A nanobody against the RelE toxin, replacement by replacement

The starting design is a 115-residue nanobody modeled against RelE, the mRNA-degrading endonuclease of the bacterial RelBE toxin-antitoxin system. It sits across a strand near the target's N-terminus and the neighboring helices, using all three CDR loops and a little framework. The structures and outcomes here are all computed rather than measured, so any effect on binding is a prediction.

Target sequence: MSFEIIAIDEFQKELKKLLKKYPSLKEEIFQLGNSLMENPKQGKPIGKDCYKIRLQIKSKGKGKSSGGRIITHVFFSGQTVFLLTIYDKSEKENISEVRINELLKKLKI

Starting nanobody: QLQLVESGGGLVQAGGSMRLSCAASRNVLFSIAGWHRQAPGKQRELVAKIFGDETNYADSVKGRFTISRDNTKNTVYLQMNSLKVEDTAVYYCAAKQKSNPTAYWGQGTQVTVSS

This is the structural model for those sequences.
Amino acid sequence: MSFEIIAIDEFQKELKKLLKKYPSLKEEIFQLGNSLMENPKQGKPIGKDCYKIRLQIKSKGKGKSSGGRIITHVFFSGQTVFLLTIYDKSEKENISEVRINELLKKLKI
Amino acid sequence: QLQLVESGGGLVQAGGSMRLSCAASRNVLFSIAGWHRQAPGKQRELVAKIFGDETNYADSVKGRFTISRDNTKNTVYLQMNSLKVEDTAVYYCAAKQKSNPTAYWGQGTQVTVSS
């Protein structure tokens, strides 16, 4: 059973910003997208069928507190994984529950 | 569902240029997007496709056509240069994800190249 991957507009905007700083992230994002099509429940569950996925940002080098984070929502009945947002952990420690709820309201489901 | 709407077709003289647009109702960042065409009496054929930075073209259009996209506008483009009468066809926009055998299709836009 394969899932469709949909990046919401806010994810696309945040990804564009990060790609300017970390071009190597492009390959990691497409690889993750392909993996999610077959395995949608990746990362740490954080409630409301949302997950937090950790990414290595290779252009930041090893040994830095420099991982990326993606927040997903899995819409099981529609066989869809929504990519809600992406952020650099070094610039943002956590994403608030309020922010996650705001992003969920933007889904057209 | 994903909706695709083509525009930019019409009548053009041989040797001329034309740009087709395909507006998507949501971003197609993780989709293979493409253009197909169907000439009178012929089967529908792939013209060009794009996934990420990777592009692929039919031999008959290489060097003349360029596919591109603007993810901020959810739009896929086909720039057609050095048009020939044999390029006359209905042009269809399509998008699919690699894991999904079913593609989404637009309604098509007519391109007519006159000599």
């Amino acid at each position: 059973m394969s899932f469709e991957i949909i990046a919401i507009d806010e994810f696309q905007k945040e990804l564009k910003k990060l790609l300017k700083k970390y071009p190597s992230l492009k390959e990691e994002i497409f690889q993750l997208g392909n993996s999610l099509m077959e395995n949608p429940k990746q990362g740490k569950p954080i409630g409301k069928d949302c997950y937090k996925i950790r990414l290595q940002i290779k252009s930041k080098g090893k040994g830095k507190s420099s991982g990326g984070r993606i927040i997903t929502h899995v819409f099981f009945s529609g066989q869809t994984v929504f990519l809600l947002t992406i952020y650099d952990k070094s610039e943002k420690e956590n994403i608030s529950e309020v922010r996650i709820n705001e992003l969920l309201k933007k889904l057209k489901i | 569902q994903l909706q695709l709407v083509e525009s930019g077709g019409g009548l053009v003289q041989a040797g001329g240029s034309m740009r087709l647009s395909c507006a998507a109702s949501r971003n197609v960042l993780f989709s293979i997007a493409g253009w197909h065409r169907q000439a009178p009496g012929k089967q529908r054929e792939l013209v060009a496709k794009i996934f990420g930075d990777e592009t692929n073209y039919a031999d008959s259009v290489k060097g003349r056509f360029t596919i591109s996209r603007d993810n901020t506008k959810n739009t896929v483009y086909l720039q057609m240069n050095s048009l020939k009468v044999e390029d006359t066809a209905v042009y269809y926009c399509a998008a699919k994800q690699k894991s999904n055998p079913t593609a989404y299709w637009g309604q098509g836009t007519q391109v007519t190249v006159s000599s």

Numbering runs sequentially along each chain and follows no antibody scheme. In CDR1, the binder's Phe30 lies in a hydrophobic patch formed by target Ile5, Ile29, Gly33, Leu83 and the target's own Phe30, which binder Leu29 also touches. Binder Arg26, Asn27 and Gln97 line the target strand, and binder Ser99 rests on a helix at target Met37. Binder Asp53 forms a salt bridge with target Lys26, while framework Asn71 makes a backbone hydrogen bond to target Gln12.

The first variant is S99M, at the CDR3 serine that lies against target Met37. It ranks about level with the start and is not kept. The methionine touches target Met37 and Glu38 and makes a backbone hydrogen bond to Ser2, but the added contact brings no clear benefit.

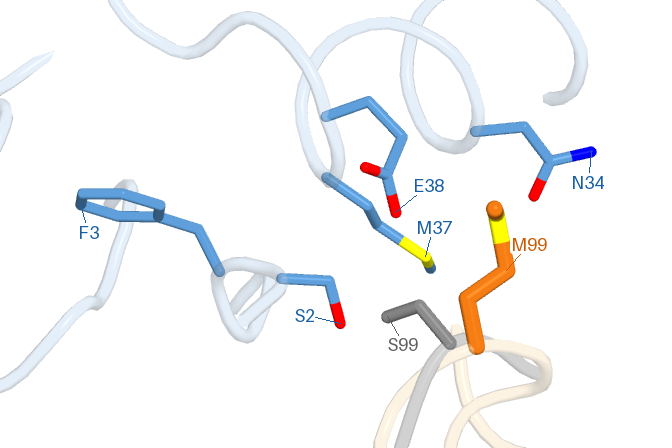
S99M near target Ser2, Met37 and Glu38, with the old side chain in gray, the new one in orange and target residues in blue. Each close-up shows one of several predicted models, with close polar atoms joined by dashes; only those that persist from model to model count as bonds in the text.

Q97I replaces the CDR3 glutamine that packs against target Glu4, Ile5 and Met37 and hydrogen-bonds to the Ile5 backbone. This variant scores far below the start, and the model finds no reliable placement for it. An isoleucine side chain cannot make that hydrogen bond, which probably helps hold CDR3 on the strand.

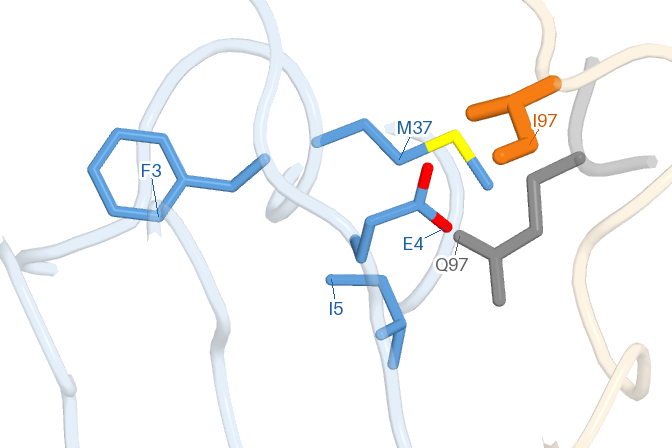
Q97I beside target Glu4, Ile5 and Met37.

In CDR1, N27I changes an asparagine that sits on target Ala7 and hydrogen-bonds to its backbone. The design ranks far lower, with its pose uncertain. Isoleucine is similar in size, so the likely problem is the missing amide opposite a polar stretch of target backbone.

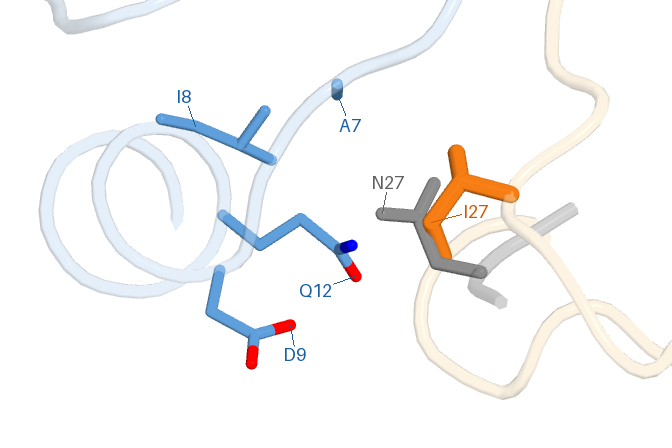
N27I with target Ala7, Ile8, Asp9 and Gln12.

R26I/G52I alters two loops. In CDR1, Arg26 forms a salt bridge with target Glu4 and lies against Ile6, while Gly52 in CDR2 just grazes target Phe30. The pair scores far below the start and yields no dependable complex. Loss of the charge pair or crowding at the glycine could each be responsible.

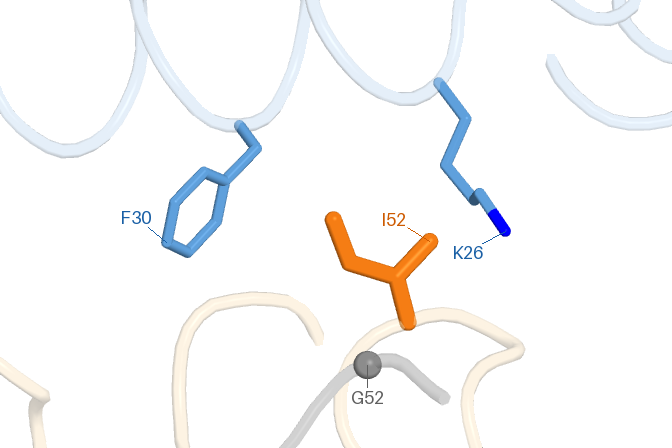
G52I near target Lys26 and Phe30.

S99N puts an amide in place of the serine on target Met37. The ranking is essentially unchanged, so serine stays. The asparagine hydrogen-bonds to target Glu38 and makes a backbone hydrogen bond to Ser2, but gives up the Met37 packing, perhaps an even trade.

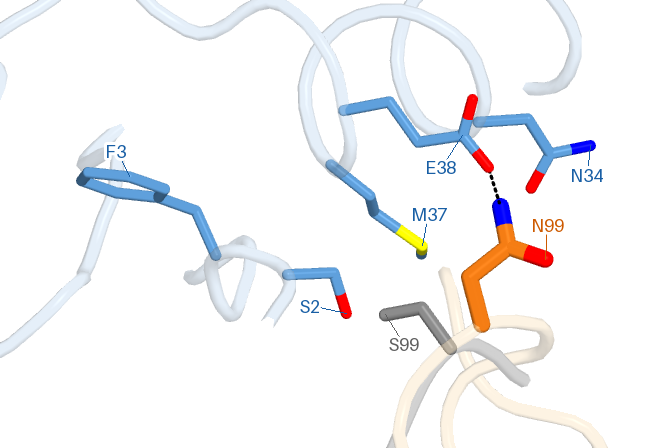
S99N among target Ser2, Met37 and Glu38.

With R26S/F51Y, the arginine paired with target Glu4 becomes serine, and a CDR2 phenylalanine that brushes target Phe30 gains a hydroxyl. The variant ranks far lower than the start, and its position on the target is unresolved. Serine cannot supply the salt bridge, a plausible cause, although this comparison alone does not separate the replacements.

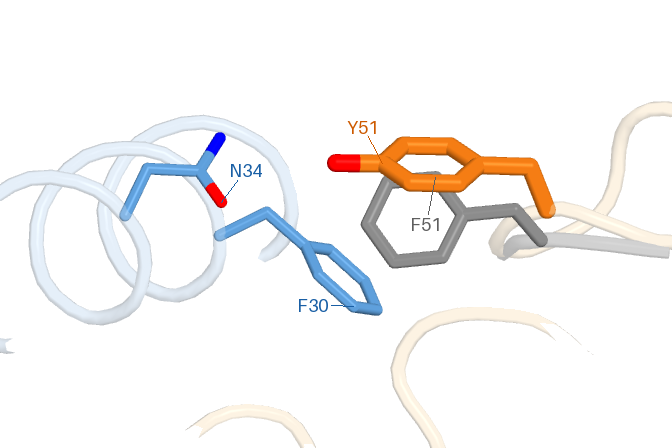
F51Y laid onto the earlier design's pose, beside target Phe30 and Asn34.

D53G/S99G removes the CDR2 side chain that pairs with target Lys26 and the CDR3 side chain on target Met37. It scores far below the start, without a trustworthy pose. The lost salt bridge may matter, and glycines may also loosen both loops.

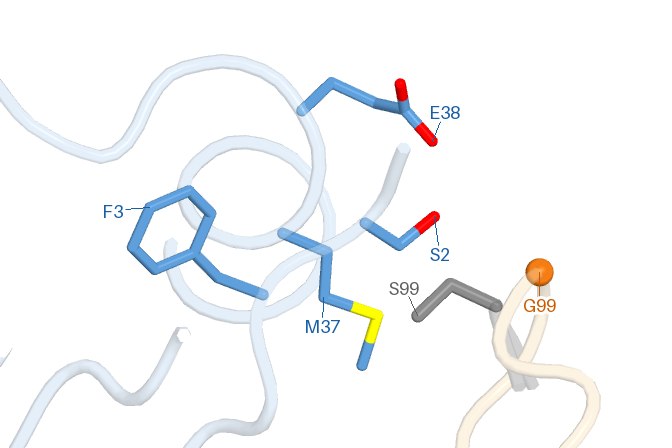
S99G near target Ser2, Met37 and Glu38.

G52M gives a long side chain to the CDR2 glycine at the edge of target Phe30. This one ranks lower. The methionine packs against target Lys26 and Phe30, but binder Asn71 loses its hydrogen bond to target Gln12. Making room for bulk here may shift the nanobody enough to disturb contacts elsewhere.

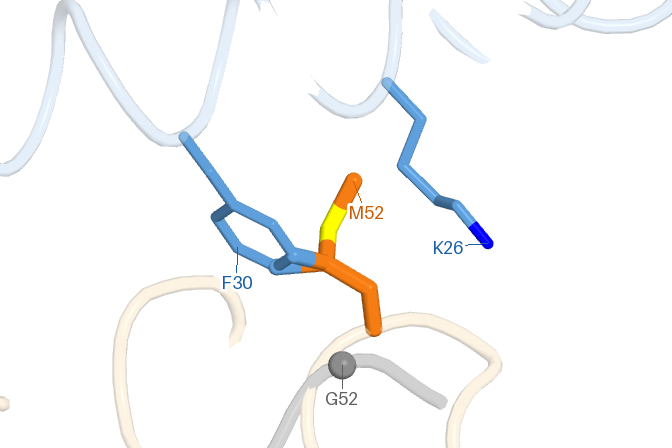
G52M against target Lys26 and Phe30.

N27F swaps the asparagine bonded to the backbone of target Ala7 for an aromatic residue. The result scores far below the start and cannot be placed with confidence. Two differently shaped hydrophobic residues have now fared alike, which suggests that the site needs a compact hydrogen-bonding group.

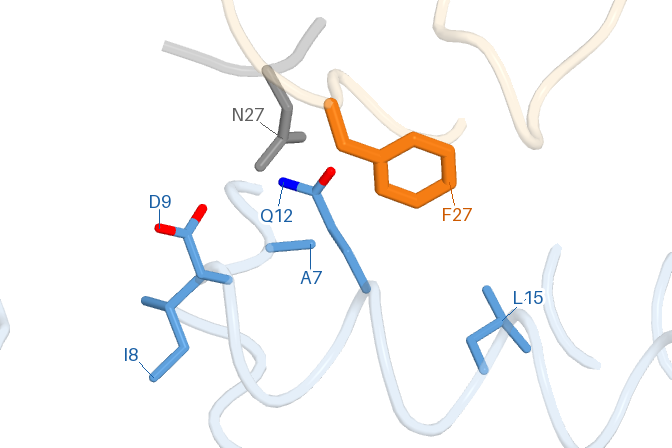
N27F with target Ala7, Gln12 and Leu15.

S99K/N100Q changes adjacent CDR3 residues, the serine on target Met37 and an asparagine with no persistent target contact. It ranks higher than the start and becomes the best design so far. Lys99 lies against target Glu38 and forms a salt bridge with it, while Gln100 hydrogen-bonds to the backbone of target Ser2 and packs against Glu4. Longer side chains seem to extend the loop's reach, though either replacement could account for the gain.

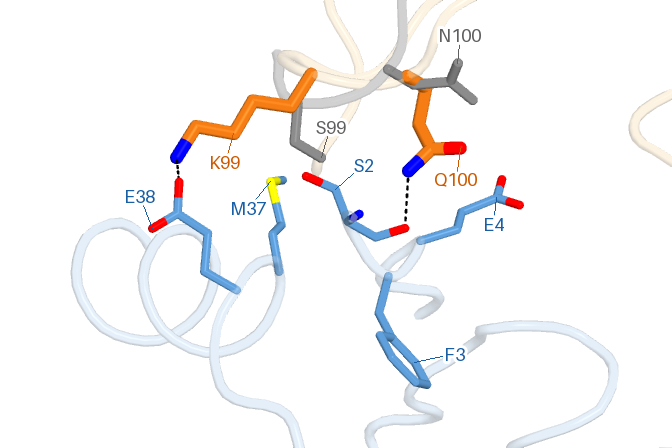
S99K/N100Q with target Ser2, Glu4 and Glu38.

On that background comes A33I/F51Y. Binder Ala33 in CDR1 makes no regular contact with the target, and Phe51 now rests against target Phe30. The variant scores above the best design so far, and both replacements are carried forward. Tyr51 keeps the ring packing and adds a hydrogen bond to target Asn34, and framework Asn74 gains one to target Gln12. The hydroxyl is an attractive explanation, but Ile33, still off the target, could help by supporting the loops. Since tyrosine is accommodated here, R26S looks the likelier cause of the earlier R26S/F51Y drop.

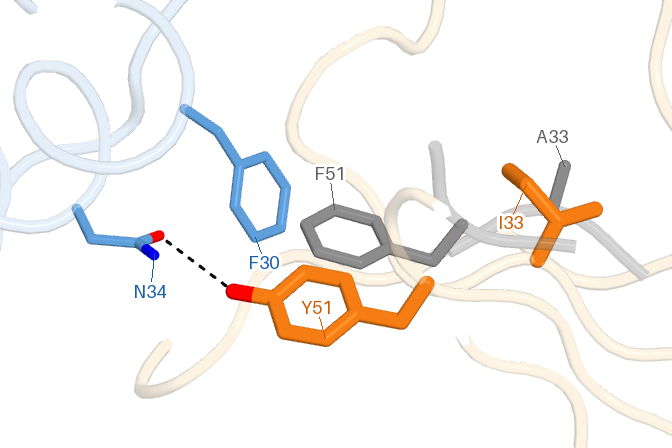
A33I/F51Y with target Phe30 and Asn34.

F30K/K99R puts lysine in place of the binder ring in the hydrophobic patch, and arginine in place of the lysine paired with target Glu38. It ranks far lower than the best design so far, and no convincing complex emerges. Arginine preserves the charge at position 99, so suspicion falls mainly on burying a lysine among nonpolar residues.

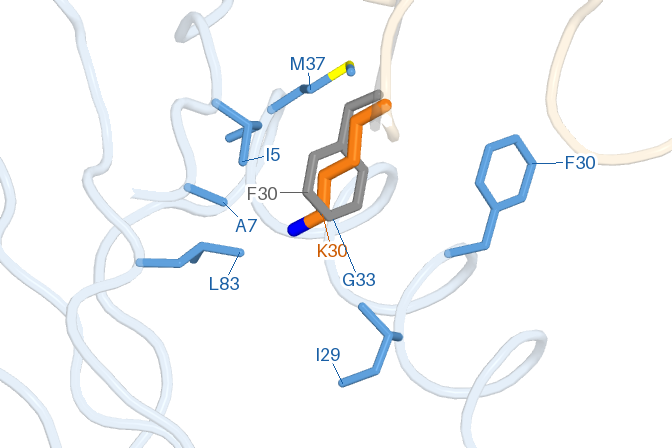
F30K laid onto the earlier design's pose, among target Ile5, Ile29, Phe30 and Leu83.

V28F/K96R changes a CDR1 valine and a CDR3 lysine, neither in steady contact with the target. The pair scores below the best design so far. The new residues also stay off the target, yet framework Thr72 loses its packing against target Lys16, and Asn74 its bond to target Gln12. Direct contacts at the replaced positions do not explain this; a change in loop shape might.

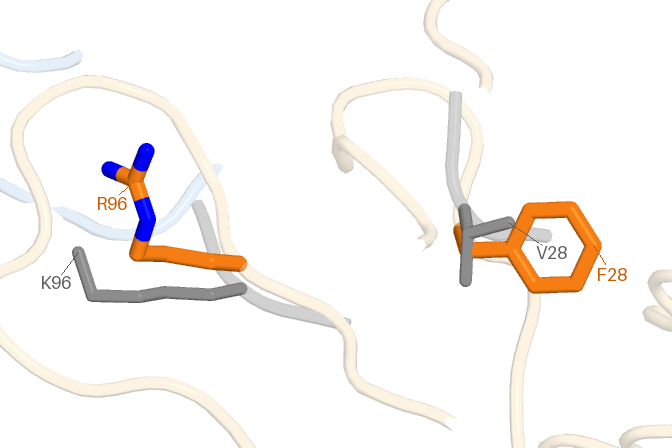
V28F/K96R, with no target residue close enough to be drawn.

R26Y replaces only the arginine that engages target Glu4 and Ile6. The design ranks lower. Tyrosine still packs against Ile6, and binder Lys99 picks up a contact with target Ser2, but the salt bridge to Glu4 is gone. Packing alone apparently does not substitute for the charge.

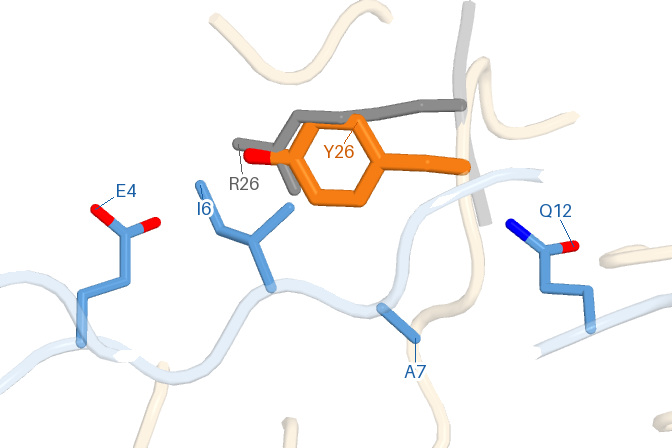
R26Y beside target Glu4 and Ile6.

F30H offers a smaller, more polar ring to the patch that binder Phe30 fills between target Ile5, Ile29, Phe30, Gly33 and Leu83. It scores far below the best design so far, with no settled pose. A ring as such seems insufficient, probably because histidine's nitrogens are costly to bury there.

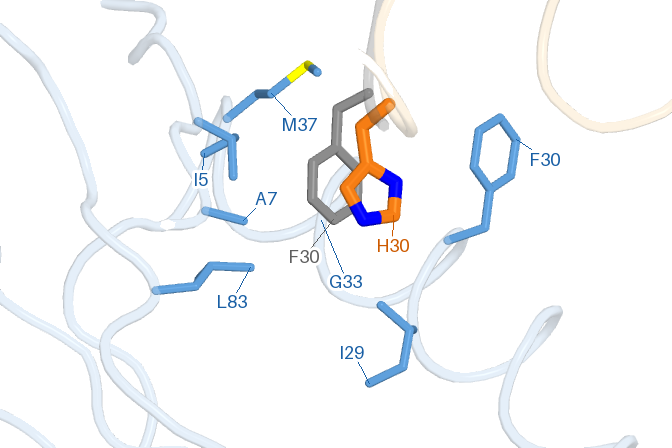
F30H laid onto the earlier design's pose, near target Ile5, Phe30, Gly33 and Leu83.

F30I/Q97Y changes both that binder phenylalanine and the glutamine bonded to the backbone of target Ile5. The combination ranks far lower and leaves the binding mode undetermined. Isoleucine is hydrophobic but lacks the broad, flat face, and tyrosine is unlikely to reproduce the glutamine's hydrogen bond. Either could be enough.

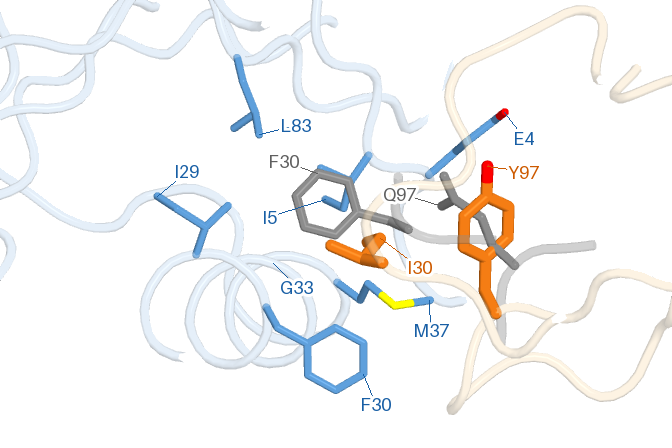
F30I/Q97Y with target Glu4, Ile5, Phe30 and Met37.

F30T puts a short, branched, hydroxyl-bearing residue where the binder ring meets the hydrophobic patch. This variant scores far below the best design so far, and the model cannot position it reliably. Threonine presumably leaves much of the patch uncovered, consistent with a need for both size and hydrophobicity.

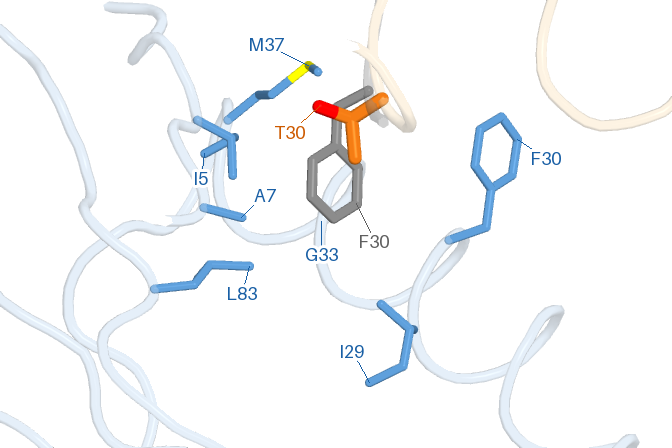
F30T laid onto the earlier design's pose, among target Ile5, Ile29, Phe30 and Leu83.

R26Q/Y104Q neutralizes the arginine on target Glu4 and Ile6 and replaces a CDR3 tyrosine that has no lasting target contact. It ranks lower. Gln26 only skims target Gln12, and Gln104 stays off the target. Binder Asn27 and Asn71 lose their hydrogen bonds to target Ala7 and Gln12, while Lys99 trades packing on target Glu38 for Ser2. The pattern fits a role for Arg26 in holding CDR1 in place, though Y104Q may contribute.

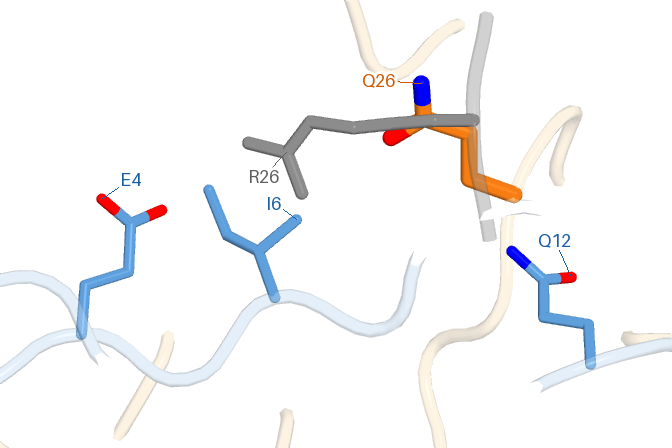
R26Q near target Glu4, Ile6 and Gln12.

K99Y exchanges the CDR3 lysine that packs and pairs with target Glu38 for a neutral aromatic residue. It scores above the best design so far and is kept. Tyr99 spreads over target Ser2, Met37 and Glu38. The salt bridge goes, as do binder Arg26's packing on target Ile6 and Gln100's bond to target Ser2, and binder Asp53 comes near the like-charged target Glu27. Broad packing by a rigid ring may outweigh these costs. Methionine reached the same residues in the starting background without benefit, so shape probably matters as well as reach.

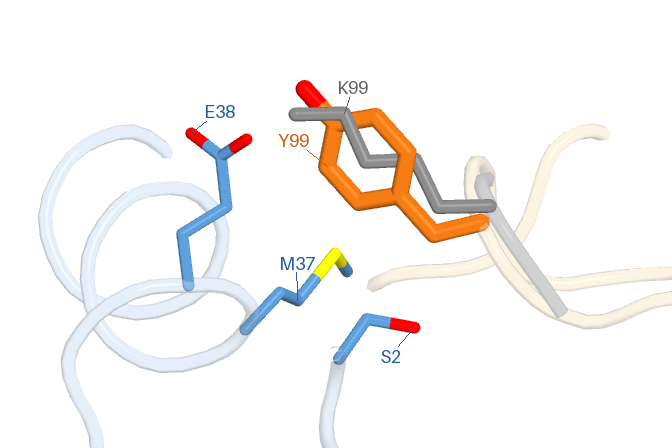
K99Y against target Ser2, Met37 and Glu38.

The best design overall is therefore A33I/F51Y/S99Y/N100Q relative to the start. It ranks far higher than the starting nanobody, and its interface is predicted with confidence.

Final nanobody: QLQLVESGGGLVQAGGSMRLSCAASRNVLFSIIGWHRQAPGKQRELVAKIYGDETNYADSVKGRFTISRDNTKNTVYLQMNSLKVEDTAVYYCAAKQKYQPTAYWGQGTQVTVSS

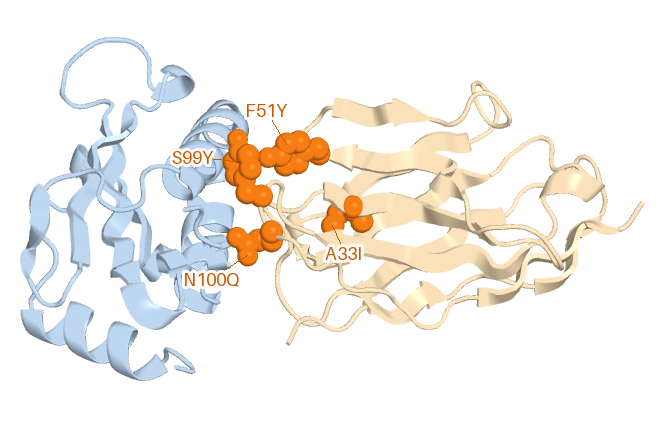
The whole final complex, with the target in pale blue, the binder in pale orange and the side chains that differ from the start as orange spheres.

For this face of RelE, the predictions favor a binder with phenylalanine at position 30 to fill the hydrophobic patch, the amides of Asn27 and Gln97 to hydrogen-bond to the strand backbone, and Arg26 to pair with target Glu4. Around that core they favor tyrosine at 99, lying across target Ser2, Met37 and Glu38. They also favor Tyr51, reaching target Phe30 and Asn34, together with Ile33, and Gln100 beside target Glu4, although these were tested only in pairs. Binder Asp53 opposite target Lys26 seems worth keeping, with the same caveat. The predictions disfavor polar or smaller residues at binder position 30, hydrophobic substitutes for the amides at 27 and 97, loss of the positive charge at 26, bulk at Gly52, and loop replacements that disturb the framework's contacts with target Gln12 and Lys16.